Changing a minibinder against a bacterial four helix bundle protein

Target sequence: MNSVAYDKAFSFALDIIELYKNLTLKKREYVLSKQILRSGTSIGANIKEGINGQSKKDFLSKISIALKEAEETEYWIELLRYSNYIDDKTSSLLLENCKEIIKILVTTIKTTKMNLKL

Starting binder: SDLDDIFSRALDRNMPVIVSLEFRIYDFYEDFPLESPKARREFRIFAEKFRDYRRASRSGDESRVRAAALELLKAHFAFLAAASE

Predicted starting complex, target first:
């Protein structure tokens, strides 16, 4: 069973892969593109690991890592945007989706901590 | 280098947004330090560059602030590269 956060993170990962192809094949940018590929595809991977975990503490750990990956991805998008490697329309769409995932993950962490009385 | 040009263009376009994201990432790793000795060394340099940036910001000298922001961005990149190893 897929969560809303996982579904959004998976779709976002596909968008990041397409961005990576554009950056490497058309822009010949190989350094920042590698970083955003790793962080942007790791968001969904960590959410999936958390959902498949056996304890609320495992879940909290994995969702916290997913949040870190999403925040790092936001940083890479902004850096690529303001260095003119991606246009404002593309970057705004990616940022909107990335920030929505961040918001869901922040809320999920808060709820999980309350359930663990942390 | 290509990275120096990227960093310079990004800071010229919107230094406040770039620096604000670096503060958020710094805060995360202050609460959840990495175990790798290399990543810890790069984080200490990154933290030092934050302090330099804050001092420059208090000076009111825009040229000094920009120079400090560039060094901060370089240190941030080096830390994130080490953290992903």
């Amino acid at each position: 069973m897929n969560s809303v956060a996982y579904d959004k993170a998976f779709s976002f990962a596909l968008d990041i892969i397409e961005l990576y192809k554009n950056l490497t094949l058309k822009k010949r940018e190989y350094v920042l593109s590698k970083q955003i590929l790793r962080s942007g595809t790791s968001i969904g991977a960590n959410i999936k690991e958390g959902i498949n975990g056996q304890s609320k503490k495992d879940f909290l750990s994995k969702i916290s890592i997913a949040l870190k990956e999403a925040e790092e991805t936001e940083y890479w998008i902004e850096l690529l945007r303001y260095s003119n490697y991606i246009d404002d329309k593309t970057s705004s769409l990616l940022l909107e989706n990335c920030k929505e995932i961040i918001k869901i993950l922040v809320t999920t962490i808060k709820t999980t901590k309350m359930n663990l009385k942390l | 280098s290509d990275l120096d040009d990227i960093f310079s263009r990004a800071l010229d376009r919107n230094m406040p947004v770039i620096v604000s994201l670096e503060f958020r990432i710094y805060d995360f790793y202050e609460d959840f330090p990495l175990e790798s000795p290399k990543a810890r060394r790069e984080f200490r340099i990154f933290a030092e560059k934050f302090r330099d940036y804050r001092r420059a910001s208090r000076s009111g000298d825009e040229s000094r602030v920009r120079a400090a922001a560039l060094e901060l961005l370089k240190a941030h990149f080096a830390f994130l590269a080490a953290a992903s190893e």

Nothing here was measured in a lab, and all structures and outcomes are computer predictions.

The first candidate made I6M/I25A/Y29L/L80M in the starting binder, the initial baseline. I6 had rested against target L32, S83 and Y85, I25 against target Y75, and L80 against target E72 and W76, while Y29 hydrogen-bonded to target K68. The predicted hold on the target loosened sharply. No reliable binding arrangement emerged, so the loss could not be traced to any one change.

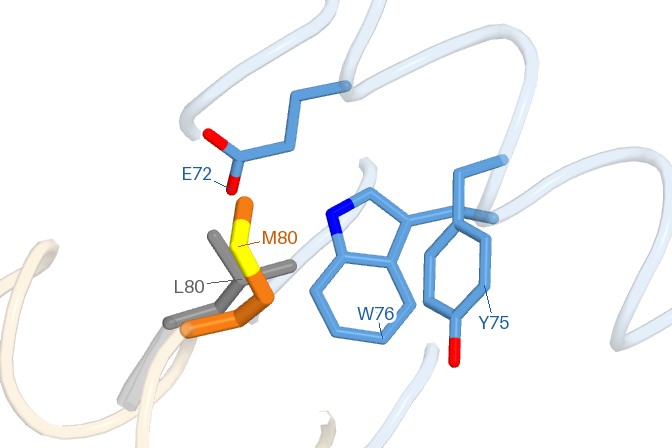
L80M overlaid on the baseline pose by target E72, Y75 and W76, with the old side chain gray, the new one orange and target residues blue. Dashes in these pictures mark polar contacts in a single prediction; some don't hold up in repeat predictions, and the text doesn't count them.

Next came R13K/L21R/S57A/L80S. R13 had touched target Y82, hydrogen-bonded to N84 and formed a salt bridge with D88. L21 lay against target E74, Y75 and E78, L80 against target E72 and W76, and S57 had no consistent partner. Relative to the baseline, the modelled association was much weaker. The binder again could not be placed with confidence, though lysine may have been a poor substitute for arginine's branched, hydrogen-bonding tip.

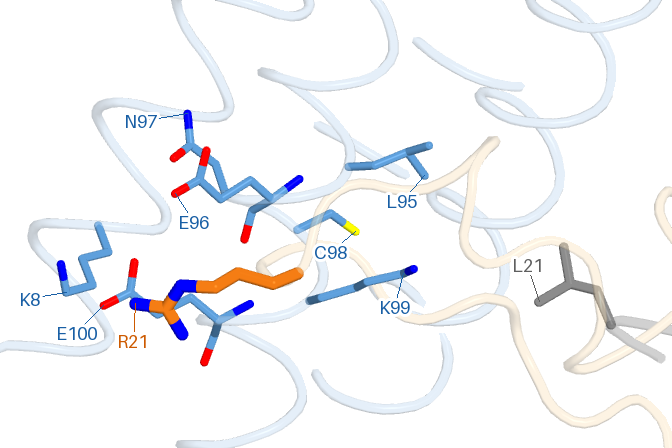
L21R overlaid on the baseline pose, with target K8 and L95 through E100.

I6H/R9T/S84T changed I6, beside target L32, S83 and Y85; R9, hydrogen-bonded to the backbone of target S83; and S84, against target R38. This candidate was predicted to rank far below the baseline. Its placement was uncertain too. Histidine may have been too polar for that site, and threonine too short to replace arginine.

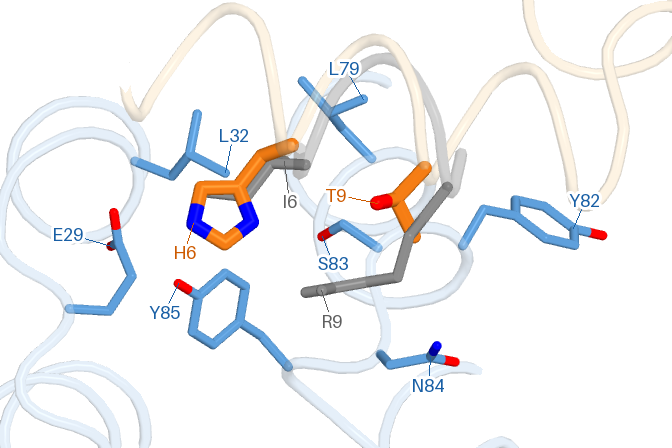
I6H and R9T near target L32, Y82, S83 and Y85.

L73M altered a helix 4 residue that only grazed target Y75. The computed hold tightened, and this became the baseline. Methionine lightly touched target Y75 and L79, binder I6 gained contact with target L79, and binder I18 drew back from target E78. The flexible side chain may have let the helices settle better, though such light contacts explain little.

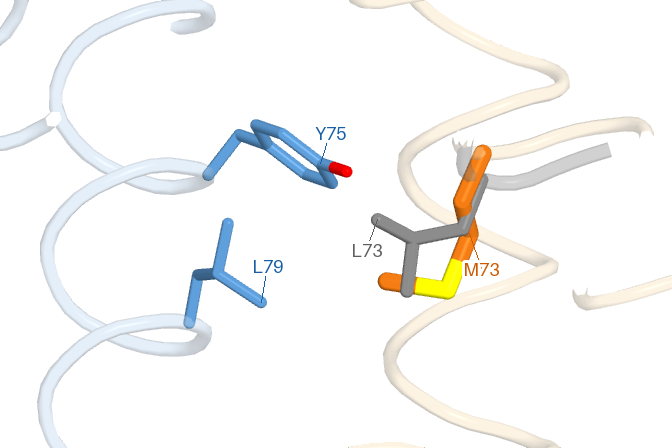
L73M beside target Y75 and L79.

F28G removed a helix 2 ring that lay against target K68. The predicted association weakened greatly. Glycine made no lasting target contact, but the likelier problem was its flexible backbone, which tends to destabilize helices.

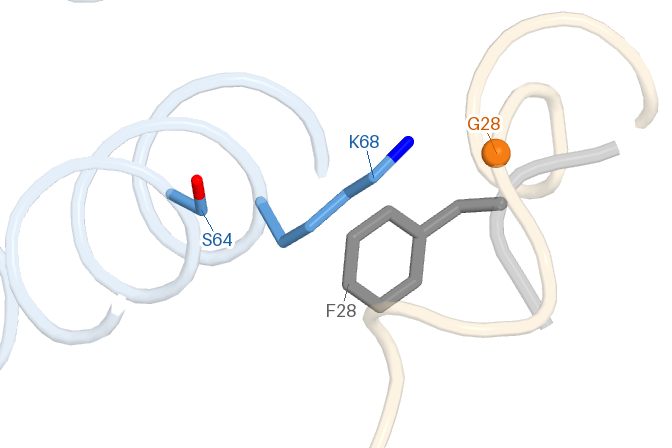
F28G with target S64 and K68.

I18L/L21R/E22L also lay in helix 2. I18 had skimmed target Y75, E78, L79 and Y82, L21 sat against target E74, Y75 and E78, and E22 hydrogen-bonded to target Y75. The candidate was predicted to rank far above the baseline, and all three changes were kept. L18 settled against target Y75, E78 and L79, and L22 against target Y75. R21 retained leucine's contacts and added salt bridges to target E74 and E78, while binder H76 gained target W76. Nonpolar cover for the tyrosine and a positive charge by the glutamates plausibly worked together. L21R had also been in the second candidate, so a group's result was no verdict on each member.

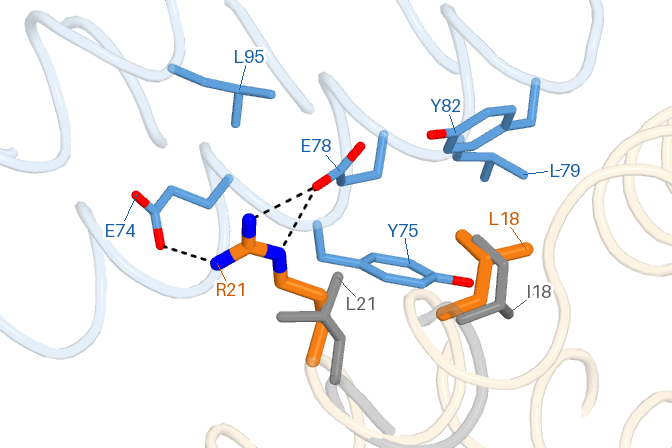
L21R and I18L facing target E74, Y75, E78 and L79.

In R54E/F77L/A83K, only F77 had regular partners, target V31, Q35 and W76. The modelled hold was essentially unchanged, and the baseline stayed. L77 kept only target Q35, E54 made no contact, and K83 came near the similarly charged target K68. The large ring at binder position 77 appeared dispensable.

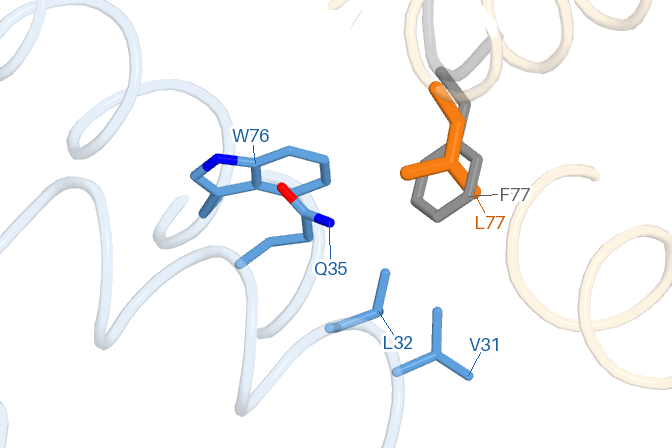
F77L near target V31, L32, Q35 and W76.

S1E/F77L/L80A/A81I paired the same F77 change with changes to L80, which touched target E72 and W76, and to S1 and A81, which had no stable partners. The predicted association strengthened, making this the new baseline. E1 hydrogen-bonded to target Y85, L77 met target V31 and W76, A80 kept target W76, and I81 brushed target Q35. Binder L3 also gained contact with target V31 and L32, and R9 with target S83. Smaller side chains on helix 4 may have allowed closer seating, but no change was tested alone.

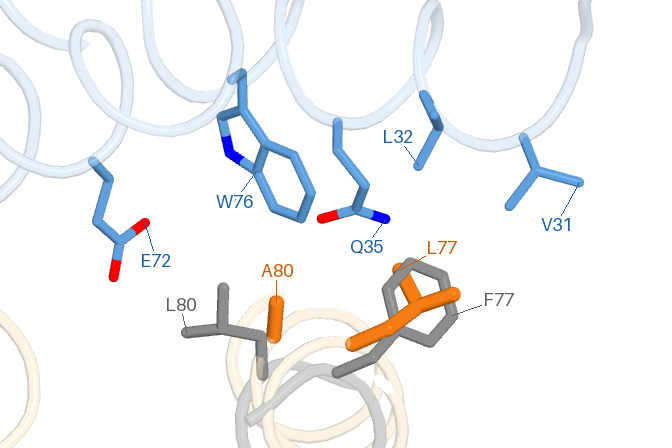
F77L and L80A by target V31, Q35, E72 and W76.

I25N put a polar side chain where isoleucine lay against target E72 and Y75. It was predicted to rank alongside the baseline and was not kept. Asparagine hydrogen-bonded to the backbone of target E72, and binder L77 picked up target L32, perhaps offsetting the lost nonpolar contact.

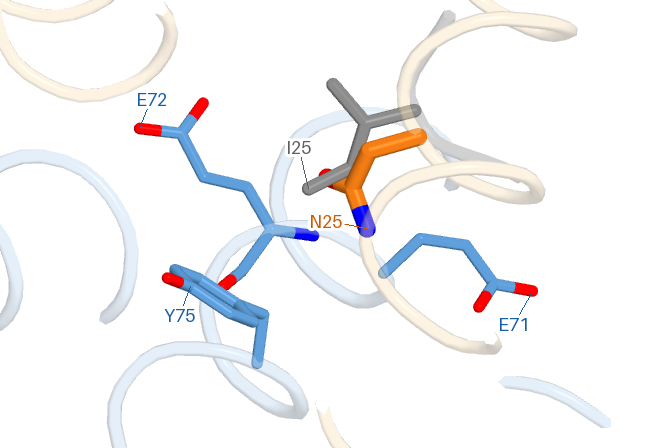
I25N with target E71, E72 and Y75.

E1N/L3M/I25Y/A80Y changed E1, hydrogen-bonded to target Y85; L3, against target V31 and L32; I25, against target E72 and Y75; and A80, against target W76. The computed hold loosened. N1 lost the hydrogen bond, M3 kept leucine's partners, and Y25 retained only target E72. Y80 reached target Q35, R38, E72 and W76 and hydrogen-bonded to E69. However, binder I6, R9 and L77 lost contact with target L32, S83 and V31, respectively, suggesting that the added bulk propped the binder away.

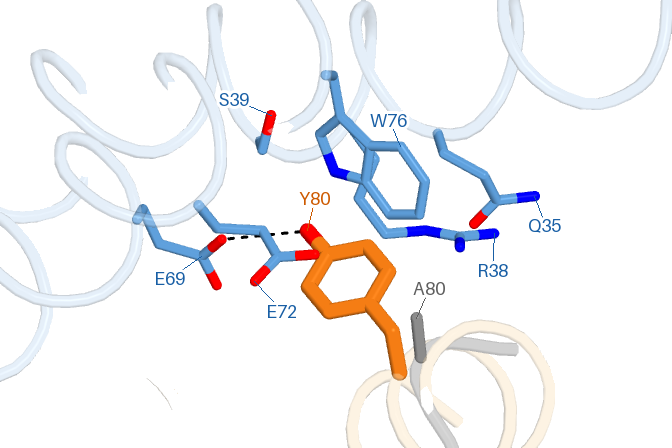
A80Y among target Q35, R38, E69, E72 and W76.

F28S replaced the ring, by now against target S64 and K68, with serine. The predicted association was not appreciably altered, and the baseline stood. A backbone hydrogen bond linked S28 to target K68, while binder Y29 lost its own bond to that lysine. Since a small side chain was tolerated, the earlier glycine probably suffered from more than the missing ring.

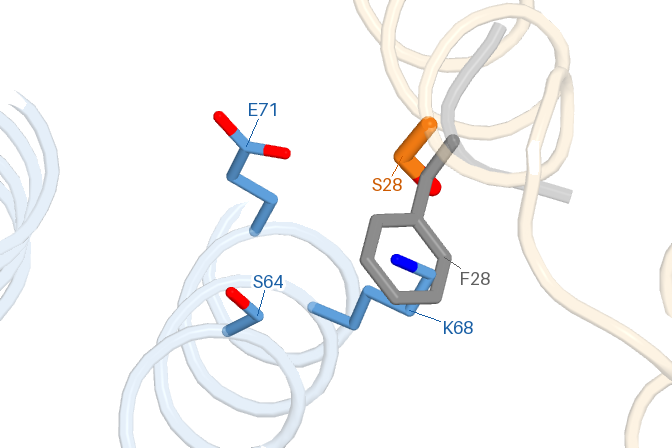
F28S near target S64, K68 and E71.

E1R/R9Q/L22K changed the hydrogen-bonding partners of target Y85 (binder E1) and the target S83 backbone (binder R9), plus L22 on target Y75. This candidate was expected to rank far below the baseline. It docked differently, with R1 forming a salt bridge to target E78, Q9 grazing target E74 and E78, and K22 making no regular contact. Disturbing helix 1 and the tyrosine site together may have undone the original fit.

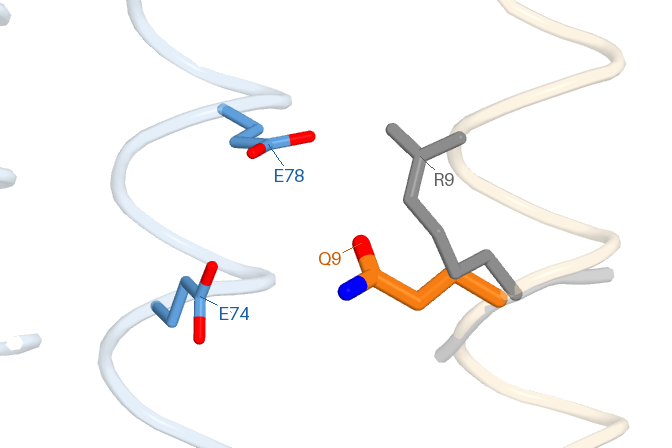
R9Q by target E74 and E78, with the baseline binder overlaid on this candidate's pose.

L3A/L22N/I25V shrank L3, against target V31 and L32, and changed L22 and I25, which both touched target Y75. The modelled hold loosened greatly. The binder again sat differently, with A3 on target Y82, N22 hydrogen-bonded to target Q35, and V25 on target K34. Reducing nonpolar surface at two sites probably left too little to fix its position.

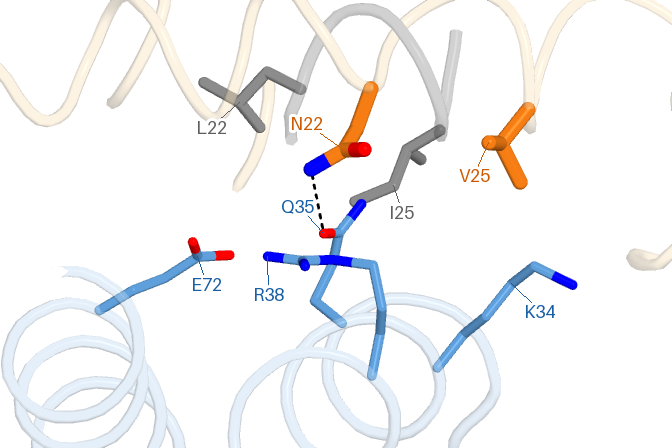
I25V and L22N near target K34, Q35, R38 and E72, with the baseline binder overlaid on this candidate's pose.

In A10I/R13Q/N14S/L18M, the first three original residues all touched target Y82, with R13 also bonding to target R81, N84 and D88. L18 lay on target Y75, E78 and L79. The predicted association weakened greatly. S14 and M18 preserved the old contacts and I10 met target L79 and Y82, but Q13 merely skimmed target Y82. Binder E1 and I6 also lost target Y85, and I6 lost target L32. Losing the arginine's bonds was a likely cause, possibly alongside crowding by isoleucine.

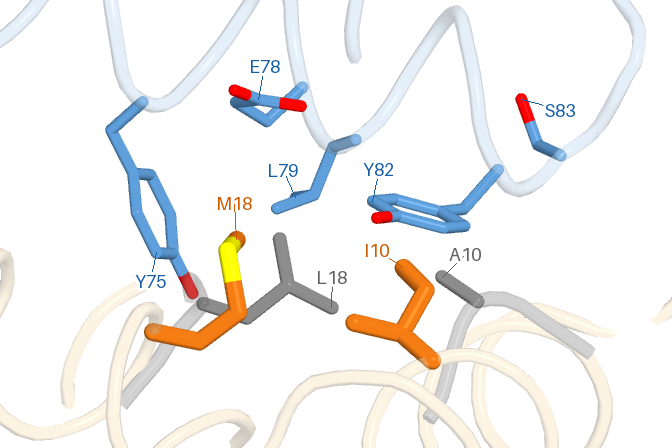
L18M and A10I with target Y75, E78, L79, Y82 and S83.

L18Q/R21S/F28L changed L18 on target Y75, E78 and L79, R21 with its salt bridges to target E74 and E78, and F28 on target S64 and K68. The candidate was predicted to rank level with the baseline, which was retained. Q18 hydrogen-bonded to the backbone of target L79, S21 hydrogen-bonded to target E78, and L28 touched target L67, K68 and E71. These contacts may have made up for the salt bridges, as may removing arginine from near the positive target K99.

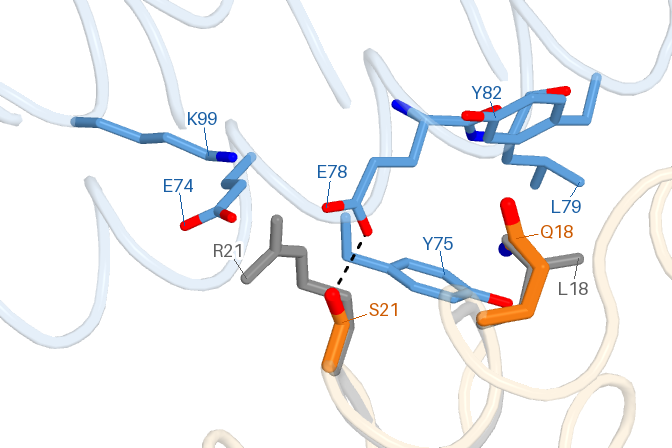
R21S and L18Q near target E74, Y75, E78, L79 and K99.

R9E/L18Y/R21H/I81T changed the same L18 and R21, along with R9, bonded to the target S83 backbone, and I81, which brushed target Q35. The computed hold loosened. Y18 added a hydrogen bond to the target E78 backbone and T81 one to target Q35, but H21 made no salt bridges, E9 only grazed target Y82, and binder A10 lost target Y82 and S83. Glutamate cannot donate a hydrogen bond as arginine does, which may have unseated helix 1.

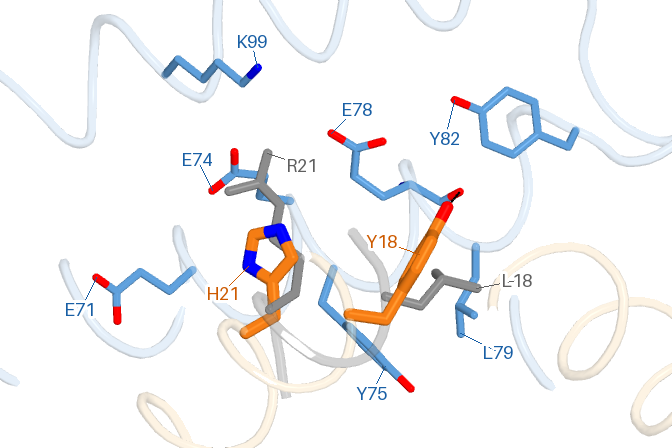
R21H and L18Y facing target E74, Y75, E78, L79 and Y82.

The best design overall was therefore the eighth candidate, carrying S1E/I18L/L21R/E22L/L73M/F77L/L80A/A81I. It was predicted to bind far better than the start, with a confidently modelled interface.

Its sequence: EDLDDIFSRALDRNMPVLVSRLFRIYDFYEDFPLESPKARREFRIFAEKFRDYRRASRSGDESRVRAAALELMKAHLAFAIAASE

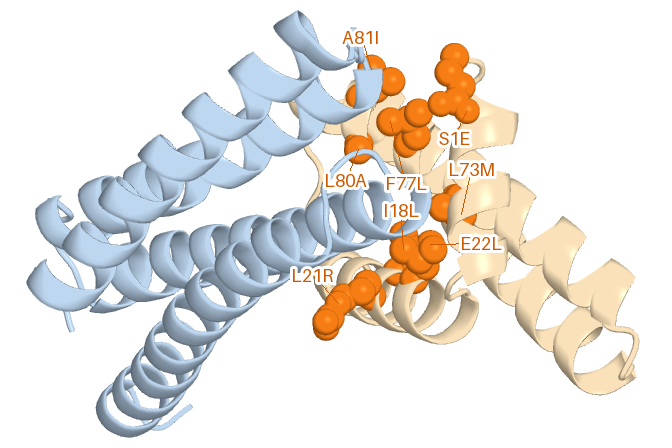
The whole final complex, with the target pale blue, the binder pale orange and side chains differing from the start as orange spheres.

The predictions favored nonpolar cover for target Y75 and L79, supplied by binder F7, L18 and L22, with M73 nearby. They favored aliphatic residues at binder 3, 6 and 77 around target V31 and L32, and a small residue at binder 80 against target W76. Binder R21 suited target E74 and E78, although serine was tolerated alongside other changes. At target R81 through D88, the favored partners were binder E1, R9, R13 and a hydrogen-bond donor at 14. Binder positions 25 and 28 each accepted a small polar residue.

The clearest thing to avoid was glycine at binder 28. Less certainly, because these changes came in groups, the predictions disfavored replacing binder I6, R9 or R13, putting lysine or asparagine at 22, and adding a bulky ring at 80.